The target is an S1-like domain-containing protein from the Parcubacteria group.

Target sequence: MNEKEPVVYGTVMEVLPNTLFRVVLDGATEPIIAYLAGKMRKFRIRVLIGDKVELITDPYGGRARITRRKTESSGSGPRPARRRK

Starting antibody Fv, numbered sequentially along each chain: VH: EVQLLESGGGLVQPGGSLRLSCAASGFTFKNYVDSWVRQAPGKGLEWVSSIISVNGSTYYADSVKGRFTISRDNSKNTLYLQMNSLRAEDTAVYYCARHALFLYSDDDDGGVWGQGTTVTVSS VL: QAVLTQPASLSASPGASASLTCTLRSGINVEFAAIYWYQQKPGSPPQYLLRYFSDSLKQQGSGVPSRFSGSKDASANAGILLISGLQSEDEADYYCMIGEDSKMVFGGGTKLTVL

Folding the sequences together gives this model.
Amino acid sequence: MNEKEPVVYGTVMEVLPNTLFRVVLDGATEPIIAYLAGKMRKFRIRVLIGDKVELITDPYGGRARITRRKTESSGSGPRPARRRK
Amino acid sequence: EVQLLESGGGLVQPGGSLRLSCAASGFTFKNYVDSWVRQAPGKGLEWVSSIISVNGSTYYADSVKGRFTISRDNSKNTLYLQMNSLRAEDTAVYYCARHALFLYSDDDDGGVWGQGTTVTVSS
Amino acid sequence: QAVLTQPASLSASPGASASLTCTLRSGINVEFAAIYWYQQKPGSPPQYLLRYFSDSLKQQGSGVPSRFSGSKDASANAGILLISGLQSEDEADYYCMIGEDSKMVFGGGTKLTVL
């Protein structure tokens, strides 16, 4: 049984109104739109321009959900997202 | 090759029930979403329901919520749609489709479609 | 207001190009949507053609000729399916689709006639 969905990674390029974000996925040149997952809002995690983030994309390419902010004090980070999968 | 094959369509009276099946074969990826999409005679495509492979989350169109249930039997690699309280407006060809999750597969992202199975709800 | 609007029909000559539009309602920015395109011939199921989010995030369906391509017109808030070098077998219904809140949303479809 899978406990979590596959993830992708990106860098926040812009903070938008209504707690939306423009995020450029690793290996991409154009941004996608993302919002904070409920657990991040519950723990009051702020996301700023330049932050590295972990996301789950919409199954059909709608708005992605940011699930984790990568901090500078993190150990080894996950690998960058690949274009395929 | 990869295939989806629907079955279980037929003629049913309003208020009746029907269970559609969609058998999947030839797929090798695990990050997908299965969906039912219907098409009334002479009309366009209408999404009905989806189920996500990795966590089993389900989604329904407002027009069917509370009446239809999507499910999967992984041991048979089969998708189901249980349709209850059927109405005349449910008359359509029902297609199953399997899409790769966006950005998680090197297979076709827009999915593979079955041939469809016809449901007719009529007195 | 429909979420996606497609013209009901379009005609073009063999060898020419057809540009099929899929206009998103206000409140959904086309620049932030992946646009999926499907072809459906009479009596057949839909067939996936391609998906376009951006030039770096696009995918052509298996066996779909390169004369089918996707793009966007941001000023019109529209996804575009371009079919160049039209052939008689391109005569079909064409649907666009976007994801919204993990749901599929289809346009009404365009009937392309090649004559």
């Amino acid at each position: 049984m899978n406990e979590k969905e596959p993830v992708v990674y990106g860098t926040v390029m812009e903070v938008l109104p209504n707690t939306l974000f423009r995020v450029v996925l690793d290996g991409a040149t154009e941004p996608i739109i993302a919002y904070l997952a409920g657990k991040m809002r519950k723990f009051r995690i702020r996301v700023l321009i330049g932050d590295k983030v972990e996301l789950i994309t919409d199954p059909y390419g709608g708005r992605a959900r940011i699930t984790r902010r990568k901090t500078e004090s993190s150990g080894s980070g996950p690998r960058p997202a690949r274009r395929r999968k | 090759e990869v295939q989806l094959l629907e079955s279980g369509g037929g003629l049913v009276q309003p208020g009746g029930s029907l269970r559609l099946s969609c058998a999947a074969s030839g797929f090798t990826f695990k990050n997908y979403v299965d969906s039912w999409v219907r098409q009334a005679p002479g009309k366009g495509l209408e999404w009905v329901s989806s189920i996500i492979s990795v966590n089993g989350s389900t989604y329904y169109a407002d027009s069917v919520k509370g009446r239809f249930t999507i499910s999967r039997d992984n041991s048979k690699n089969t998708l189901y749609l249980q349709m209850n309280s059927l109405r005349a407006e449910d008359t359509a060809v029902y297609y199953c489709a399997r899409h790769a999750l966006f950005l998680y597969s090197d297979d076709d992202d827009g999915g593979v479609w079955g041939q469809g199975t016809t449901v007719t709800v009529s007195s | 207001q429909a979420v996606l609007t497609q013209p009901a029909s379009l005609s073009a000559s063999p060898g020419a190009s057809a540009s099929l539009t899929c206009t998103l309602r206000s409140g959904i920015n086309v620049e932030f949507a992946a646009i999926y395109w499907y072809q459906q011939k009479p009596g057949s199921p839909p067939q996936y053609l391609l998906r376009y989010f951006s030039d770096s995030l696009k995918q052509q369906g298996s066996g779909v000729p390169s004369r089918f391509s996707g793009s966007k017109d941001a000023s019109a808030n529209a996804g575009i399916l371009l079919i160049s070098g039209l052939q008689s077998e391109d005569e079909a219904d064409y649907y666009c689709m976007i994801g919204e809140d993990s749901k599929m949303v289809f346009g009404g479809g365009t009937k392309l006639t090649v004559l």

All structures here are modelled, so every effect on binding is a prediction and not a measurement.

The first variant combines heavy-chain V54T and D106S with light-chain M104K. In the starting design, V54 in CDR-H2 rests on target E5 and P6, D106 in CDR-H3 lies against target R84, and M104 in CDR-L3 packs against target Y60. Predicted binding is far weaker, and the starting design stays. The model cannot place the variant reliably, so there are no new contacts to read. A lysine charge beside the Y60 ring is a plausible cause, but the other mutations may contribute.

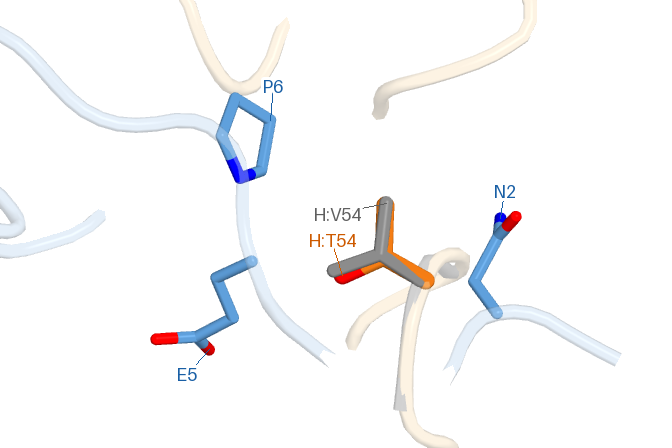
Heavy-chain V54T laid onto the earlier pose near target N2, E5 and P6, with the old side chain gray, the new one orange and target residues blue. In every panel, a dashed line is a polar contact in that particular model; the text counts only contacts that most of the models share.

Next come heavy-chain S50T and light-chain F32Y and K103E. S50 in CDR-H2 hydrogen-bonds to target Y60, F32 in CDR-L1 sits on target I33, and K103 in CDR-L3 only grazes Y60. Computed binding is about level, and none is kept. T50 retains the hydrogen bond and adds packing on Y60, while Y32 spreads onto target L16 and L20. Elsewhere, heavy-chain Y59 gains a hydrogen bond to target E5 as light-chain S54 loses its bond to target E30. These changes may offset one another.

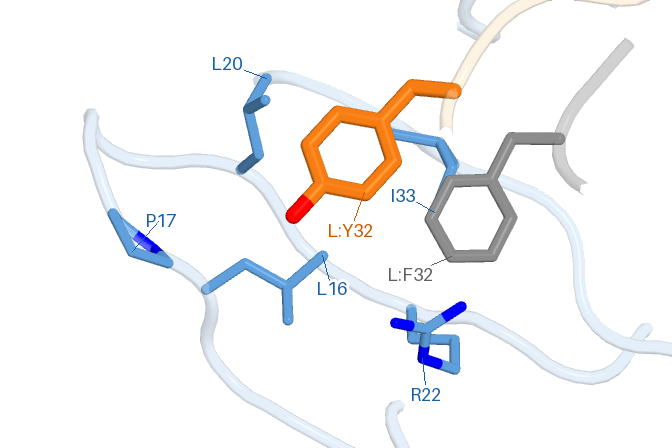
Light-chain F32Y with target L16, P17, L20, R22 and I33.

Another variant makes heavy-chain N31D and Y104D and light-chain S102R. N31 in CDR-H1 touches target P6. Y104 in CDR-H3 lies along target P6, V7 and V8, hydrogen-bonding to the backbone of P6 and V7. S102 in CDR-L3 bonds through its backbone to target D58 and rests on P59. The result is a large predicted loss, and the set is dropped. No dependable pose emerges. Aspartates may be poor partners for this nonpolar stretch, though the bulky arginine could also be responsible.

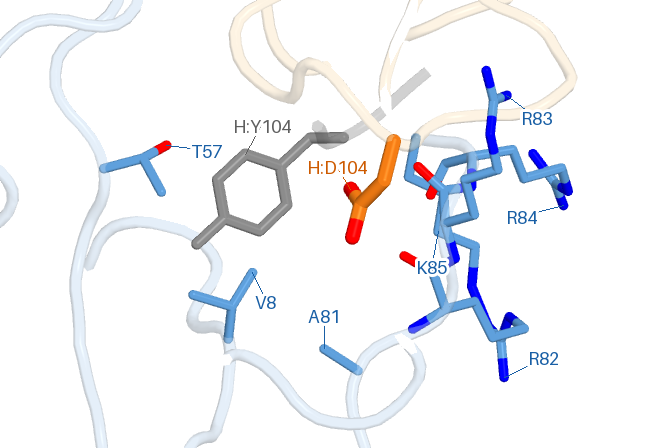
Heavy-chain Y104D laid onto the earlier pose, with target V8, T57 and A81 through K85.

Heavy-chain V54N, made alone, replaces the valine on target E5 and P6 with a polar amide. It comes out ahead in the prediction and becomes the best design so far. N54 itself holds no steady contact, but the pose shifts. Heavy-chain N55 reaches target P6, light-chain F32 reaches target L20, and light-chain Y36 hydrogen-bonds to the backbone of target Y60. Light-chain S54 lets go of target E30. The benefit seems to come from reseating the whole antibody.

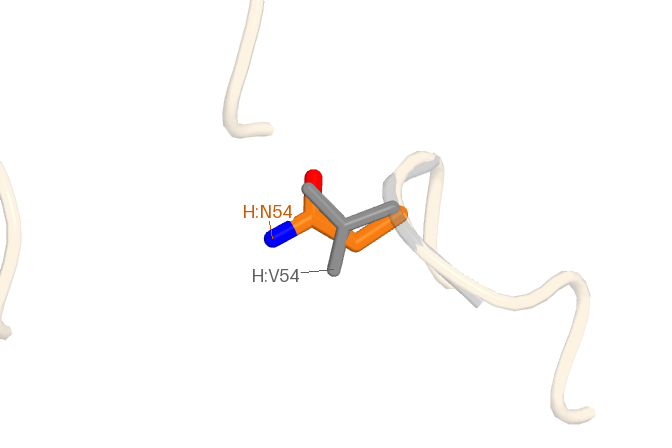
Heavy-chain V54N, with the old binder laid onto the new pose and no target residue close enough to draw.

On that background, light-chain F32I changes the ring that now covers target L20 and I33. Computed binding goes down, so F32 stays. Isoleucine keeps I33 and meets target R63 but gives up L20, and heavy-chain F102 and light-chain Y36 lose contacts with target Y60. A shorter, branched side chain probably spans this hydrophobic patch less well than an aromatic ring.

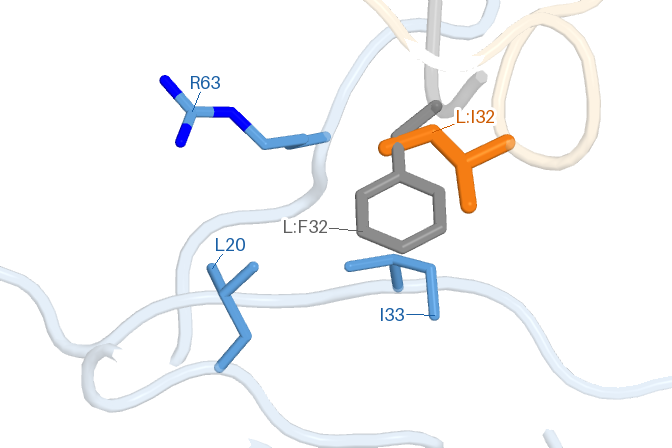
Light-chain F32I with target L20, I33 and R63.

Light-chain E100H alters a CDR-L3 glutamate that only brushes target D58. By the model, this variant is less likely to bind, and it is set aside. The histidine finds no lasting partner. Light-chain A34 gains a backbone hydrogen bond with target G61, while heavy-chain V33 leaves target P59 and light-chain Y36 loses its bond to target Y60. Contacts at the mutated position do not explain the result, which may be indirect.

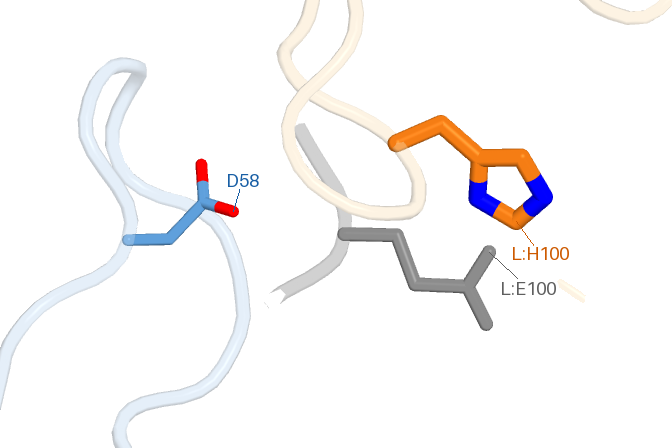
Light-chain E100H beside target D58.

Heavy-chain S57N is then combined with light-chain D101Y and S102K. S57 in CDR-H2 contacts target E5, D101 in CDR-L3 skims target Y35 and D58, and S102 holds target D58 and P59. The variant falls far behind in the prediction and is not kept. Its contacts nonetheless look attractive: Y101 hydrogen-bonds to target R63, and K102 adds a salt bridge with target E5. However, K102 also sits near the like charge of target R65, and N57 nearly loses E5. Repulsion and lost packing may outweigh the new bonds, although no single mutation can be blamed.

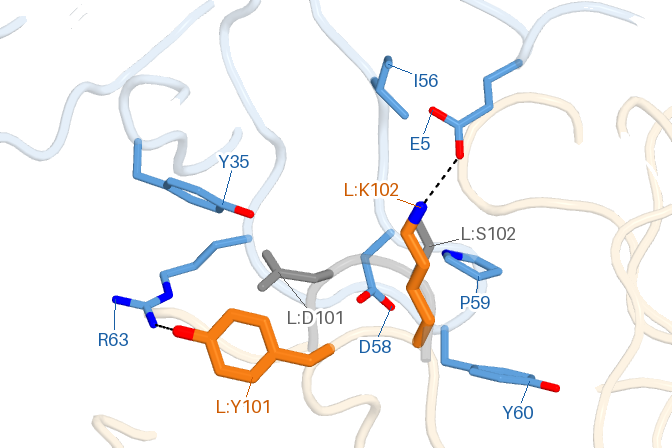
Light-chain S102K and D101Y with target E5, Y35, D58, P59, Y60 and R63.

The next variant carries heavy-chain T58I and F102P with light-chain M104K. T58 in CDR-H2 scarcely reaches target N2. F102 in CDR-H3 shares a backbone hydrogen bond with target P59 and covers Y60 and G61, while M104 also meets target Y60. Computed binding drops sharply, and all three are discarded. The model finds no trustworthy placement. Proline lacks the amide hydrogen needed to donate a backbone bond, which could matter here. Both variants with M104K have now lost their pose, making the lysine a suspect too.

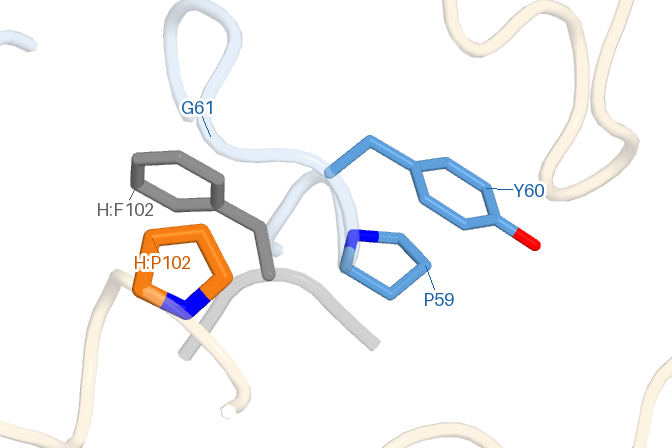
Heavy-chain F102P with target P59, Y60 and G61.

Light-chain A34T enlarges a CDR-L1 alanine lying at the edge of target Y60 and G61. Predicted binding is weaker, and alanine remains. Threonine packs against G61 and hydrogen-bonds to its backbone, but target Y60 loses its packing with heavy-chain F102 and its bond from light-chain Y36. The added bulk may nudge the target loop out of a better fit.

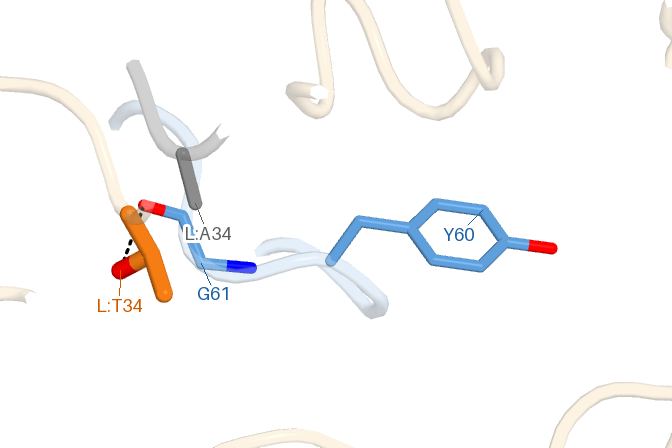
Light-chain A34T beside target Y60 and G61.

Heavy-chain H99D puts an acid in place of a CDR-H3 histidine that leans on target Y60. The prediction is essentially unchanged, and H99 is retained. Aspartate still contacts Y60, so a ring does not appear essential here. Light-chain Y36 again loses its hydrogen bond to the Y60 backbone, which suggests that losing this bond does not by itself explain the earlier setbacks.

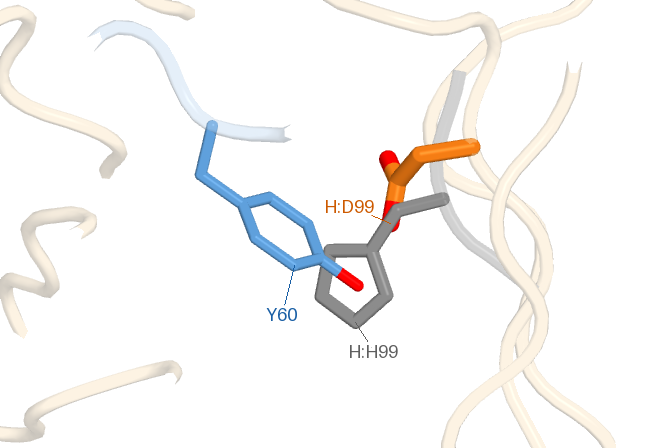
Heavy-chain H99D beside target Y60.

Heavy-chain N55S and Y104F are tried with light-chain M104Q. N55 in CDR-H2 lies on target E5 and P6, Y104 has no steady contact in the current pose, and M104 sits against target Y60. Together they give a predicted loss and are not carried forward. S55 hydrogen-bonds to E5, F104 packs along target P6, V7 and V8, and Q104 hydrogen-bonds to Y60. Meanwhile, heavy-chain V33 slips off target P59 and light-chain Y36 loses its bond to Y60. One reading is that Y60 prefers the nonpolar methionine, but the three effects cannot be separated.

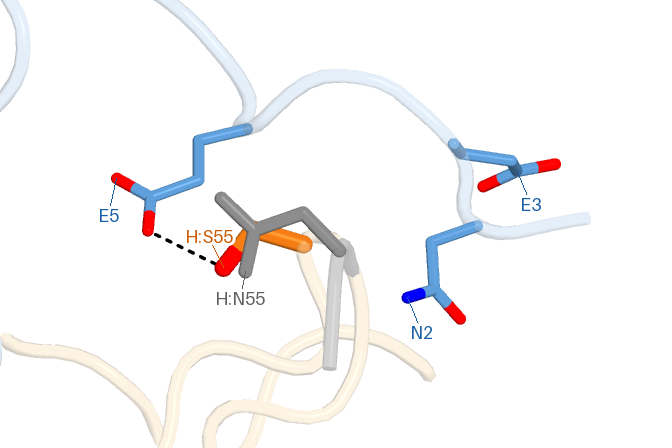
Heavy-chain N55S near target N2, E3 and E5, with the old binder laid onto the new pose.

Three heavy-chain mutations follow: S57Y, A100Q and S105P. S57 touches target E5, while in CDR-H3, A100 grazes target P59 and S105 has no regular partner. This variant is more likely to bind, by the model, and all three join V54N in the best design so far. Y57 covers both target E5 and P6, whereas Q100 and P105 add no contacts. The broader aromatic surface is the visible explanation, though proline might also help by stiffening CDR-H3.

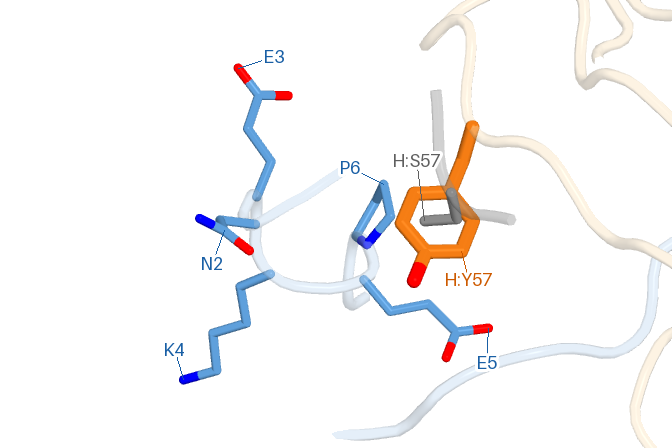
Heavy-chain S57Y with target N2, E3, K4, E5 and P6.

The next set is heavy-chain N55S and F102Y with light-chain I28L. N55 rests on target P6, F102 holds target P59, Y60 and G61, and I28 in CDR-L1 makes no stable contact. Computed binding goes up, and all three are carried forward. S55 and Y102 keep their predecessors' contacts, L28 just reaches target R63, and light-chain L57 in CDR-L2 settles against target E30. Such small differences do not show which mutation helps.

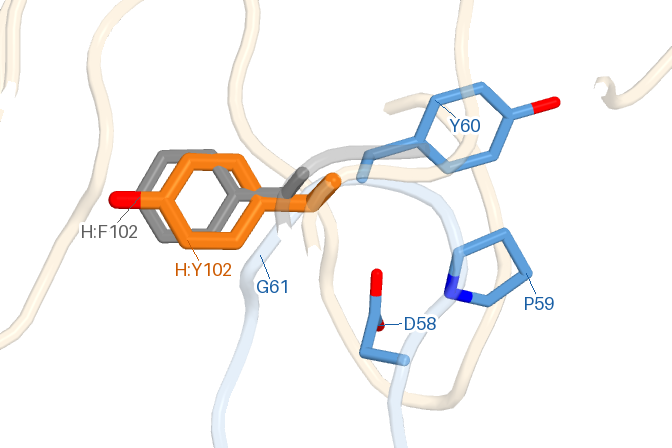
Heavy-chain F102Y with target D58, P59, Y60 and G61.

The heavy-chain reversion Y102F is then joined by light-chain A33D and M104E. Y102 lies over target P59 through G61, A33 in CDR-L1 has no steady partner, and M104 packs against target Y60. The variant comes out behind in the prediction and is dropped. F102 keeps the same contacts, D33 brushes target G61 through R63, and both E104 and heavy-chain S35 hydrogen-bond to Y60. Yet heavy-chain V33 and H99 lose their packing on target P59 and Y60, respectively, and light-chain F32 leaves target L16. As in the variant with M104Q, polar bonds may be a poor exchange for packing.

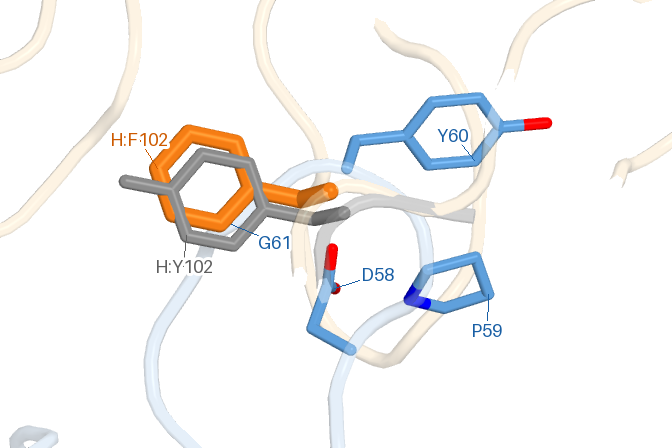
Heavy-chain Y102F with target D58, P59, Y60 and G61.

Light-chain A33D is also tested alone, adding a charge where alanine makes no steady contact. Predicted binding weakens, so A33 stays. D33 forms a salt bridge with target R63 and no other contact is lost, so the contacts do not explain the outcome. The cost of stripping water from the charges may exceed what their pairing returns. This mutation could also account for some of the preceding variant's loss.

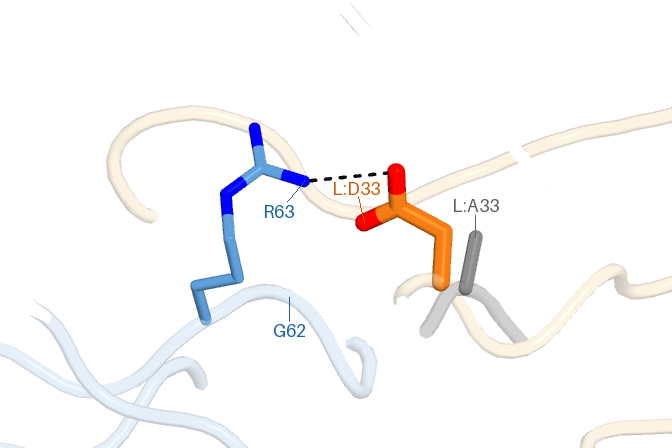
Light-chain A33D beside target G62 and R63.

Light-chain Y36I replaces the CDR-L1 tyrosine that both packs against target Y60 and hydrogen-bonds to its backbone. It brings a predicted loss, and tyrosine is kept. Isoleucine hardly reaches Y60. Light-chain D101 also loses a hydrogen bond to target Y35, while light-chain E100 gains a salt bridge with target R63. The position probably needs the reach and flat surface of the ring.

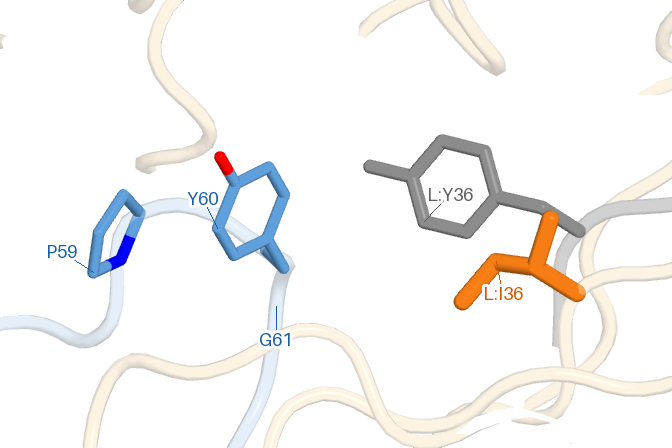
Light-chain Y36I with target P59, Y60 and G61.

The best design overall carries heavy-chain V54N, N55S, S57Y, A100Q, F102Y and S105P, plus light-chain I28L. Its predicted binding is far stronger than that of the starting design, and its interface is modelled with moderate confidence.

Final sequence: VH: EVQLLESGGGLVQPGGSLRLSCAASGFTFKNYVDSWVRQAPGKGLEWVSSIISNSGYTYYADSVKGRFTISRDNSKNTLYLQMNSLRAEDTAVYYCARHQLYLYPDDDDGGVWGQGTTVTVSS VL: QAVLTQPASLSASPGASASLTCTLRSGLNVEFAAIYWYQQKPGSPPQYLLRYFSDSLKQQGSGVPSRFSGSKDASANAGILLISGLQSEDEADYYCMIGEDSKMVFGGGTKLTVL

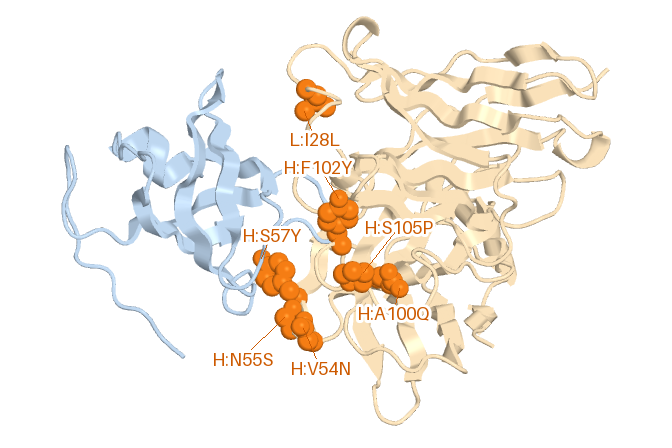
The final complex, with the target pale blue, the binder pale orange and side chains that differ from the start as orange spheres.

The predictions favor a binder that encloses the target loop from D58 to G61, especially Y60. Heavy-chain V33, H99 and Y102 and light-chain Y36, M97 and M104 pack around that tyrosine, and heavy-chain S50 hydrogen-bonds to it. Heavy-chain I52 and L101 cover target P59, while the backbones of heavy-chain Y102 and light-chain E100 and S102 fasten the loop. Single mutations support keeping light-chain Y36 and E100 and the small alanines at light-chain 33 and 34. Support for methionine at light-chain 104 and an aromatic residue at heavy-chain 102 comes only from combined mutations. Heavy-chain 99 tolerates aspartate.

On the flanks, the model favors an aromatic ring at light-chain 32 over target L16, L20 and I33. Beside target K4 through P6, it prefers asparagine to valine at heavy-chain 54 and, less certainly, tyrosine at heavy-chain 57.

The predictions argue against charged or polar replacements for light-chain M104, long basic residues at light-chain 102, proline at heavy-chain 102 and aspartates facing target P6 through V8, though none is tested alone. A new hydrogen bond or salt bridge, particularly to target R63, is not enough for a predicted gain, and the favored designs all preserve the packing around target P59 and Y60.